Scientist: The target is a bacterial DUF4911 domain-containing protein: MKFLTTFKISKGFDGWLQLIDDLQPYMDKYGYKMLFASTNDDETVVYDLGEANDPDMAMKMLSEPDVINMRKEAGVDLESQEVLSTISKHKIW

The starting minibinder is: LSLLSKGGKLTKKEKKLEKKYRKKAKKLEKVVEELKREVAAYTPRDRLNYFIAMRAKASGAELQARALKAFIRRFAERHGLDMERVERLIREVD

Predicted complex (target, then binder):
């Protein structure tokens, strides 16, 4: 299943990209892939396209205390997180 | 690594506040169940957003309660529910 997600960040996009690199072991464990990520002009919002083999396992990853803490420390506003849509098709040129 | 330290022991004041917000979170879950019965379909988008709000419990009951209020407002607005009534339901939890 693929889903388009948004959330606010307070430490810029490069800091968030480092978080994603640091999260790779958890993403592997829970069967989650980041397919695409982007930010707005002032780097305060992320829009990402993720894919999960099992959506319930991907949501369990978000519940891990270490993942929660790592996202907070990287400047993710956890209250702002929203799934904008499930996604059936995507293409990147 | 500082991430190896155990979570701190909660003070008496912190335990009382956590219990207060846990009660609010439970009431907000009941509001969600009520509103789910009023919509034509509870979509996959809705289920994922509700799960995100519920996972905030691991960060504390206050964060979970705030996340549940945000979910309820977005959910109700998306489904065209009566927002005056929805805000009243949320206010009554407080």
């Amino acid at each position: 299943m693929k889903f388009l997600t948004t959330f606010k960040i307070s430490k810029g996009f490069d800091g968030w990209l480092q978080l994603i690199d640091d999260l790779q072991p958890y993403m592997d464990k829970y069967g989650y892939k980041m397919l695409f990520a982007s930010t707005n002009d002032d780097e305060t919002v992320v829009y990402d396209l993720g894919e999960a083999n099992d959506p319930d396992m991907a949501m369990k990853m978000l519940s891990e205390p270490d993942v929660i803490n790592m996202r907070k420390e990287a400047g993710v506003d956890l209250e702002s997180q929203e799934v904008l849509s499930t996604i059936s098709k995507h293409k990147i040129w | 690594l500082s991430l190896l330290s155990k979570g701190g022991k909660l003070t008496k004041k912190e335990k009382k506040l956590e219990k207060k917000y846990r009660k609010k979170a439970k009431k907000l879950e009941k509001v969600v169940e009520e509103l789910k019965r009023e919509v034509a379909a509870y979509t996959p988008r809705d289920r994922l957003n509700y799960f995100i709000a519920m996972r905030a419990k691991a960060s504390g009951a206050e964060l979970q309660a705030r996340a549940l209020k945000a979910f309820i407002r977005r959910f109700a607005e998306r489904h065209g529910l009566d927002m005056e009534r929805v805000e009243r339901l949320i206010r009554e939890v407080d």

All structures and binding outcomes discussed here are computed predictions, not measurements.

The first candidate makes the binder changes R45->N and R66->E. How does it fare?

Colleague: It underperforms the starting sequence in silico. Binder R45, on helix 2, forms a salt bridge with target E82 and hydrogen bonds to the backbone of target V83 and L84. Binder R66, on helix 3, pairs with target E79, which a glutamate might repel. The candidate has no reliable pose, and the two effects cannot be separated.

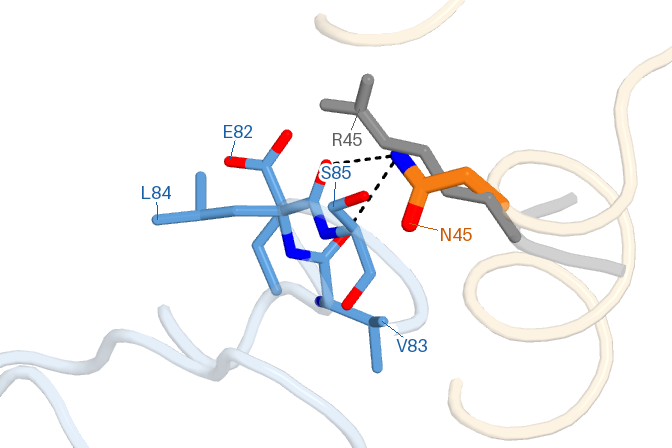
R45->N is shown near target E82, V83 and L84, with the old side chain gray, the new one orange and target residues blue. Throughout, dashed lines are the polar contacts of just the one model drawn; only those that persist from model to model count as bonds in the text.

Scientist: What about L48->T, on helix 2?

Colleague: Predicted binding is weaker. The leucine rests against target M59 and V83. The threonine's placement is uncertain, but a smaller, polar side chain probably suits that hydrophobic surface less well.

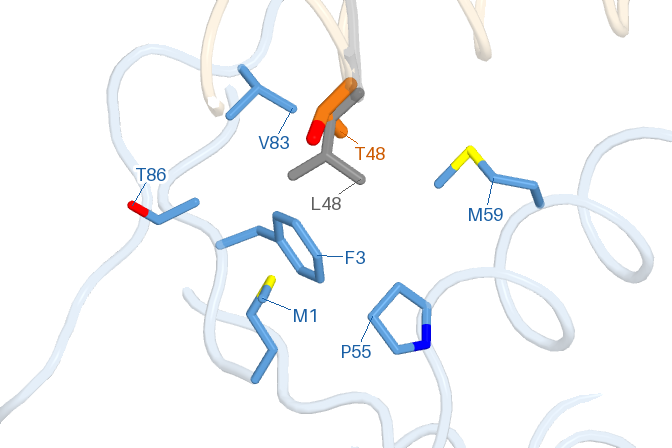
L48->T is shown among target M1, F3, M59 and V83.

Scientist: And R45->T?

Colleague: This scores above the start and becomes the parent sequence for subsequent changes. Threonine gives up the arginine's bonds to target E82, V83 and L84, instead packing against V83 and hydrogen bonding to the backbone of target T86. Binder R47 also gains a salt bridge with target D56. A compact residue may seat the helix better along the target strand.

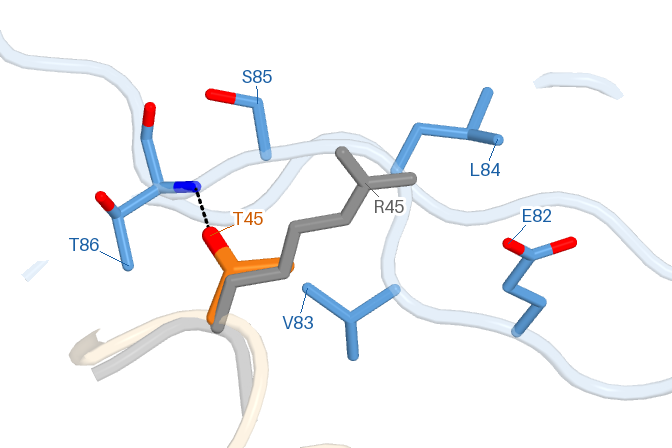
R45->T is shown beside target E82 through T86.

Scientist: What does R78->Q do on helix 3?

Colleague: The predicted effect is negative. The arginine forms a salt bridge with target E82, which neutral glutamine cannot reproduce. Losing that attraction is a likely cause, though the new complex cannot be modelled with confidence.

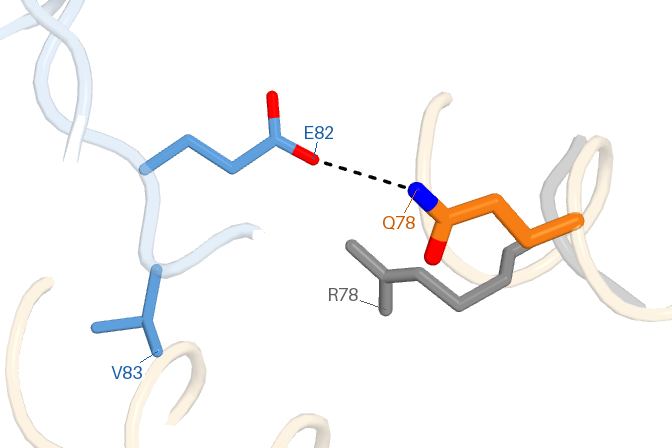
R78->Q is shown near target E82 and V83.

Scientist: How does L48->V compare?

Colleague: It scores below the parent sequence, where the leucine contacts target F3 and V83. No dependable pose emerges for valine. Since it is nonpolar but shorter and branched nearer the backbone, reach and shape probably matter here alongside hydrophobicity.

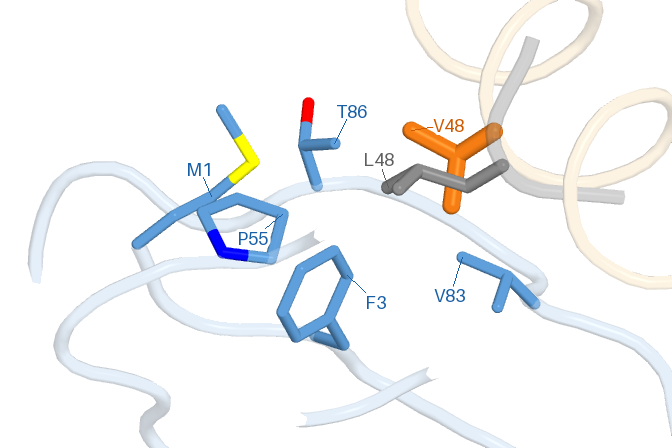
L48->V is shown among target M1, F3, P55 and V83.

Scientist: Suppose helix 3 takes L63->N and R74->N together?

Colleague: Predicted binding is far weaker. Binder L63 lies against target E79, while binder R74 packs against target E82 and pairs with its charge. Asparagine offers neither leucine's nonpolar surface nor arginine's reach and charge. Either loss could matter, and the resulting arrangement is uncertain.

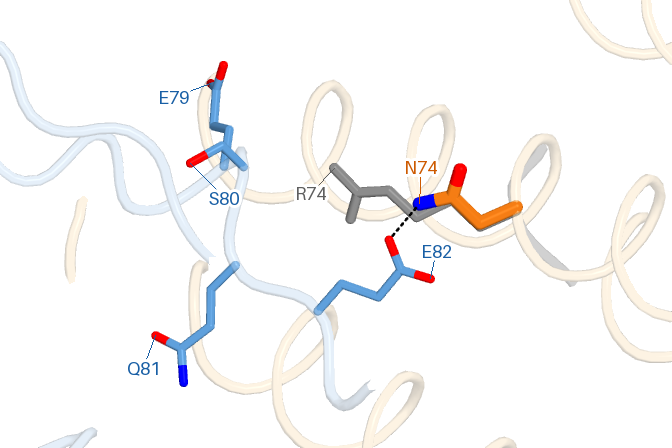
R74->N is shown beside target E79 through E82.

Scientist: What happens with F51->M and R55->H on helix 2?

Colleague: The pair outperforms the parent sequence by a wide margin in silico, and both changes are carried forward. Binder F51 contacts only target M59, whereas flexible methionine also reaches target P55 and D56. Binder R55 only grazes target S63, while histidine hydrogen bonds to it and lies against target M59. Binder L48 also picks up target M1 and P55. The pair seems to fit the target helix more closely, but neither change can take the credit alone.

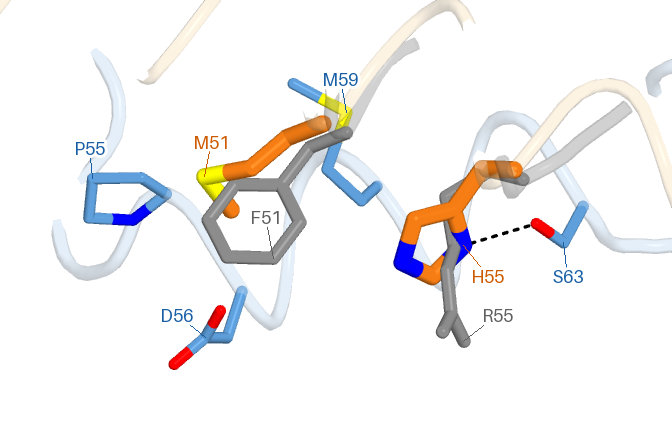
F51->M and R55->H are shown with target P55, D56, M59 and S63.

Scientist: And R66->N?

Colleague: It scores about level, so the parent sequence stays. The salt bridge with target E79 gives way to a hydrogen bond, and packing against that glutamate persists. A neutral polar partner appears sufficient here.

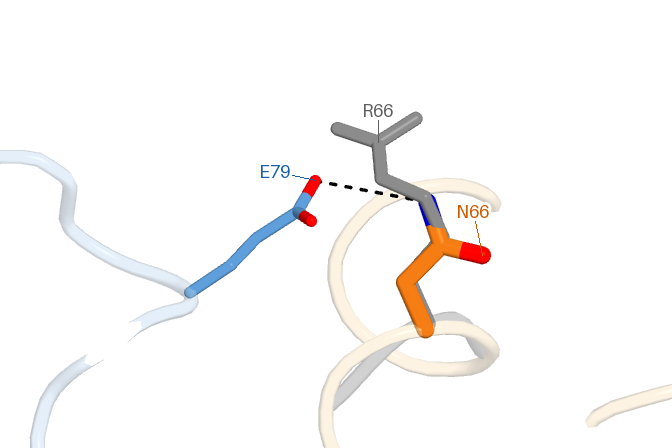
R66->N is shown next to target E79.

Scientist: How about P44->I with L48->A, both on helix 2?

Colleague: The predicted effect is strongly negative. Isoleucine packs against target T86, which proline only brushes. Alanine keeps the leucine's contacts with target F3 and V83 but loses M1 and P55, and binder M51 also loses target P55. Shrinking binder position 48 is a plausible cause, given the threonine and valine results, although the isoleucine may contribute.

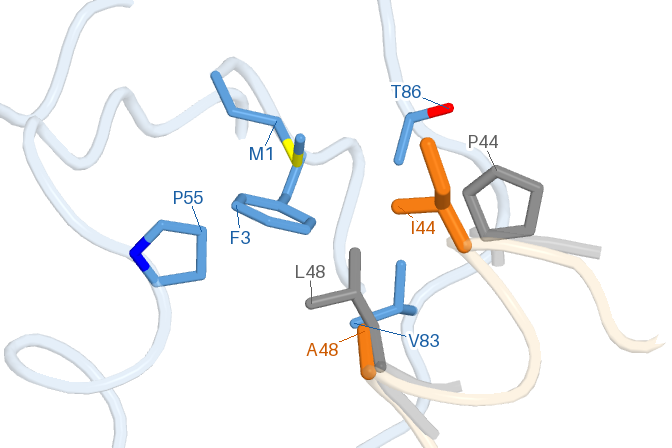
P44->I and L48->A are shown with target M1, F3, P55, V83 and T86.

Scientist: What comes of K6->V, in a loop, plus S59->M, on helix 2?

Colleague: Predicted binding is essentially unchanged, and neither is kept. Binder K6 touches target P65, whereas valine finds no consistent partner. Binder S59 skims target I68, K72 and L78, and methionine settles against I68 and L78. The loss and gain may cancel, or both may matter little.

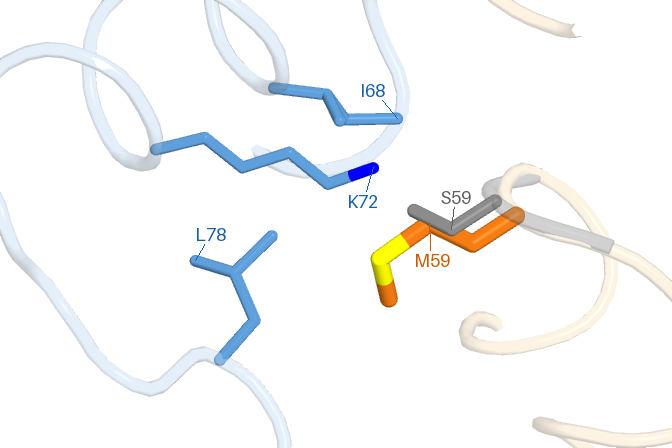
S59->M is shown near target I68, K72 and L78.

Scientist: And P44->S together with M51->Y?

Colleague: That candidate scores far below the parent sequence. Serine, like proline, hardly meets target T86. Tyrosine retains target M59 but drops the methionine's contacts with P55 and D56. Binder L48 loses target M1 and P55, although binder L63 gains target L78. Tyrosine's limited contact resembles the earlier phenylalanine's, suggesting that an aromatic ring fits less well here, but the serine's share is unknown.

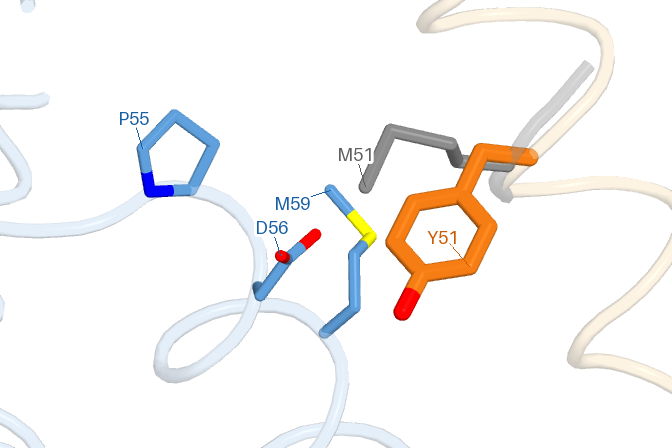
M51->Y is shown beside target P55, D56 and M59.

Scientist: What if T45->R restores the starting residue?

Colleague: It underperforms in silico. Arginine recovers its salt bridge with target E82 and its bonds to the V83 and L84 backbone. However, the threonine's bond to target T86 disappears, as does the contact between binder M51 and target P55. Again, a compact fit seems to be worth more here than an extra charge pair.

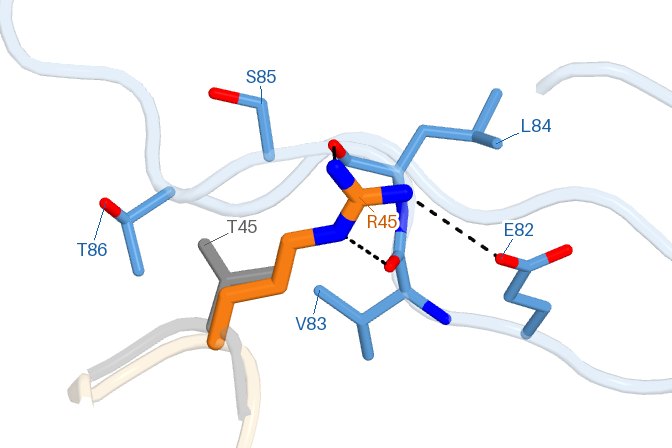
T45->R is shown along target E82 through T86.

Scientist: How do S5->K, in a loop, and P44->E perform?

Colleague: The predicted effect is positive, making this the new parent sequence. Neither serine nor lysine at binder position 5 holds a target contact. Glutamate packs against target M1 and T86, where proline only brushes T86. Binder L48 trades target M1 and P55 for M59, binder I52 gains target L62, and binder H55 gains target K60, while binder M51 loses target P55. This suggests that helix 2 resettles, though this candidate alone cannot say which change is responsible.

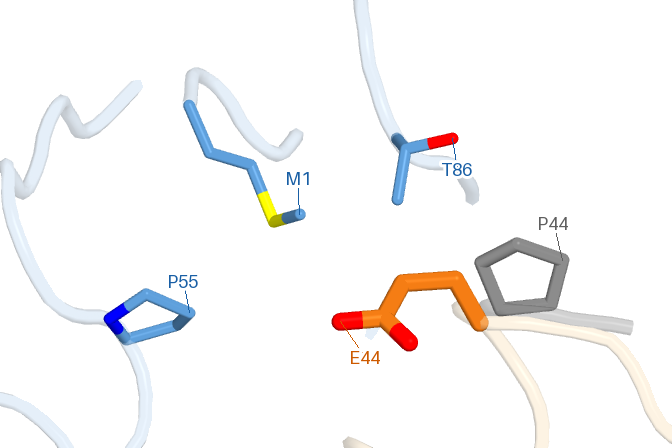
P44->E is shown with target M1, P55 and T86.

Scientist: What about K5->S combined with A56->Y, on helix 2?

Colleague: The predicted effect is neutral, so the parent sequence stands. Binder position 5 still has no lasting contact. Unlike alanine, tyrosine reaches the target, hydrogen bonding to its R71, Q81 and L78 backbone and packing against L78. Binder S59 and R74 gain contacts with target I68 and E79, respectively. However, binder H55 swaps its hydrogen bonds to target S63 for packing, and binder L63 loses target E79. Those losses may offset the gains.

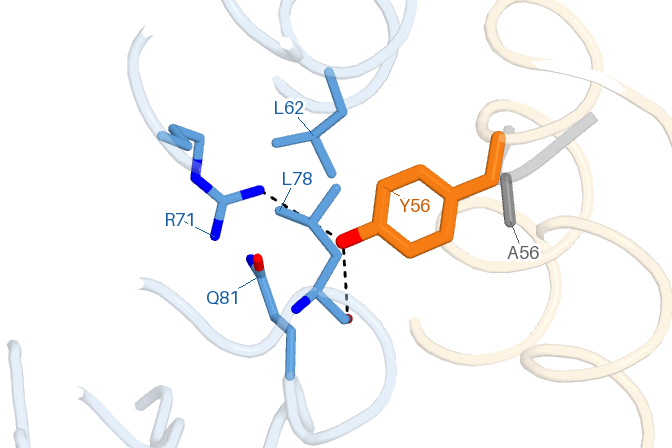
A56->Y is shown among target L62, R71, L78 and Q81.

Scientist: And I52->A with H55->S?

Colleague: Predicted binding is much weaker. Binder I52, on helix 2, fits against target M59, L62 and Q81, while alanine scarcely reaches M59. Serine loses the histidine's packing against target M59 and K60 and its hydrogen bonds to S63, leaving only glancing contacts. Together, the smaller side chains probably leave this part of the interface underfilled.

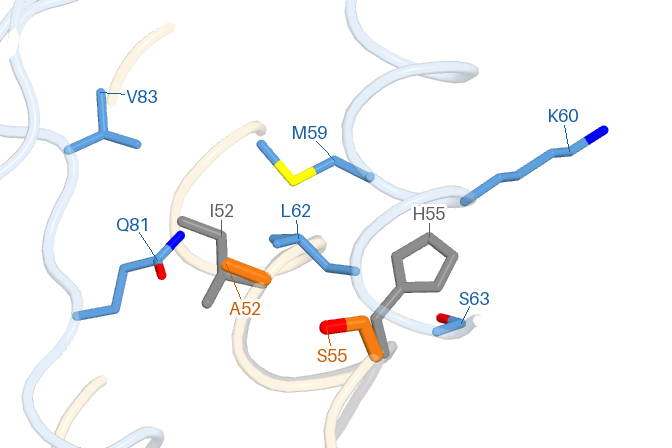
I52->A and H55->S are shown with target M59, K60, L62, S63 and Q81.

Scientist: What does S59->G do?

Colleague: It performs on a par with the parent sequence in silico and is not adopted. Both residues only skim target I68 and K72. Binder R74 gains a hydrogen bond to the backbone of target Q81, while the backbone of binder H55 loses its bond to target S63, and binder L63 loses target E79. Binder position 59 appears tolerant.

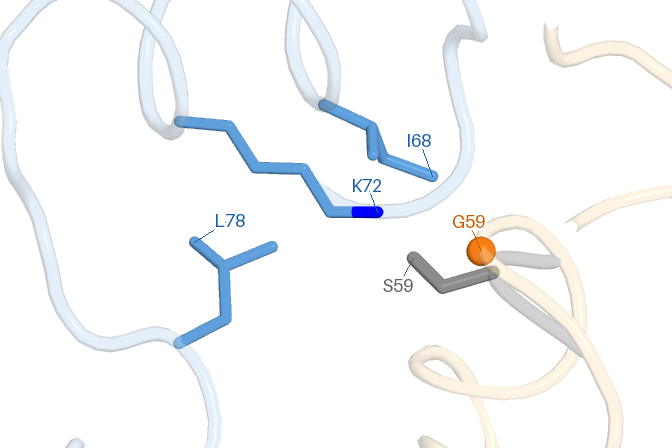
S59->G is shown near target I68, K72 and L78.

Scientist: How does the helix 2 pair N49->F and I52->L fare?

Colleague: It underperforms heavily in silico. Binder N49 packs against target V83 and hydrogen bonds to its backbone, a bond that a phenylalanine side chain cannot make. Leucine branches differently from isoleucine and might fit target M59, L62 and Q81 less well. Without a trustworthy pose, both explanations remain tentative.

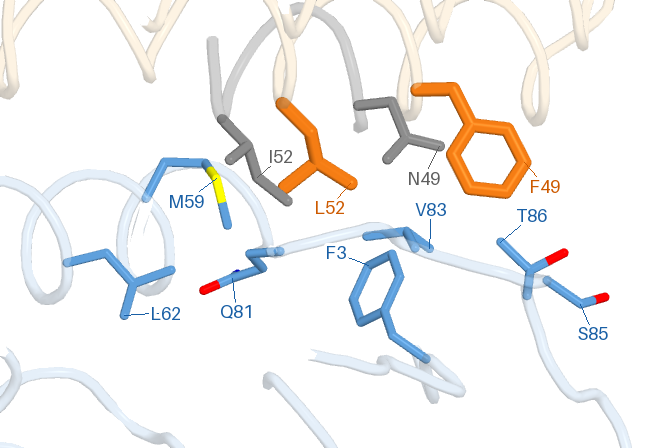
N49->F and I52->L are shown with target M59, L62, Q81 and V83.

Scientist: Which sequence ranks highest overall?

Colleague: The one carrying S5->K, P44->E, R45->T, F51->M and R55->H. It scores far above the start, and its interface is predicted with confidence. Its sequence is: LSLLKKGGKLTKKEKKLEKKYRKKAKKLEKVVEELKREVAAYTETDRLNYMIAMHAKASGAELQARALKAFIRRFAERHGLDMERVERLIREVD

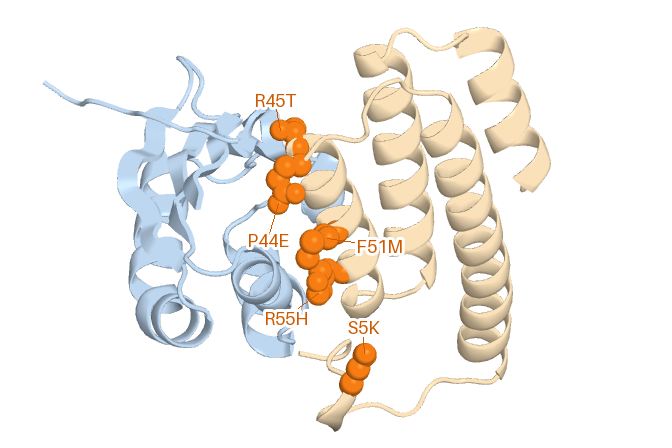
The whole final complex is shown with the target pale blue, the binder pale orange and the side chains that differ from the start as orange spheres.

Scientist: So what does this target want from a binder?

Colleague: The predictions favor a helix 2 that fits closely against both the target's helix around M59 and its strand around V83. On the binder, that means hydrophobic L48 and I52, flexible M51, and H55 to combine packing with hydrogen bonding to target S63. Compact, polar T45 and N49 bond to the target's strand backbone, binder E44 rests against target M1 and T86, and binder R47 pairs with target D56.

On helix 3, they favor positive R74 and R78 facing target E82, while binder position 66 can meet target E79 with arginine or asparagine. They disfavor shrinking binder L48, returning arginine to position 45, and neutralizing R78. On the less certain evidence of paired changes, they also argue against aromatic rings at binder positions 49 and 51, small residues at 52 and 55, a neutral residue at 74, and a negative charge at 66.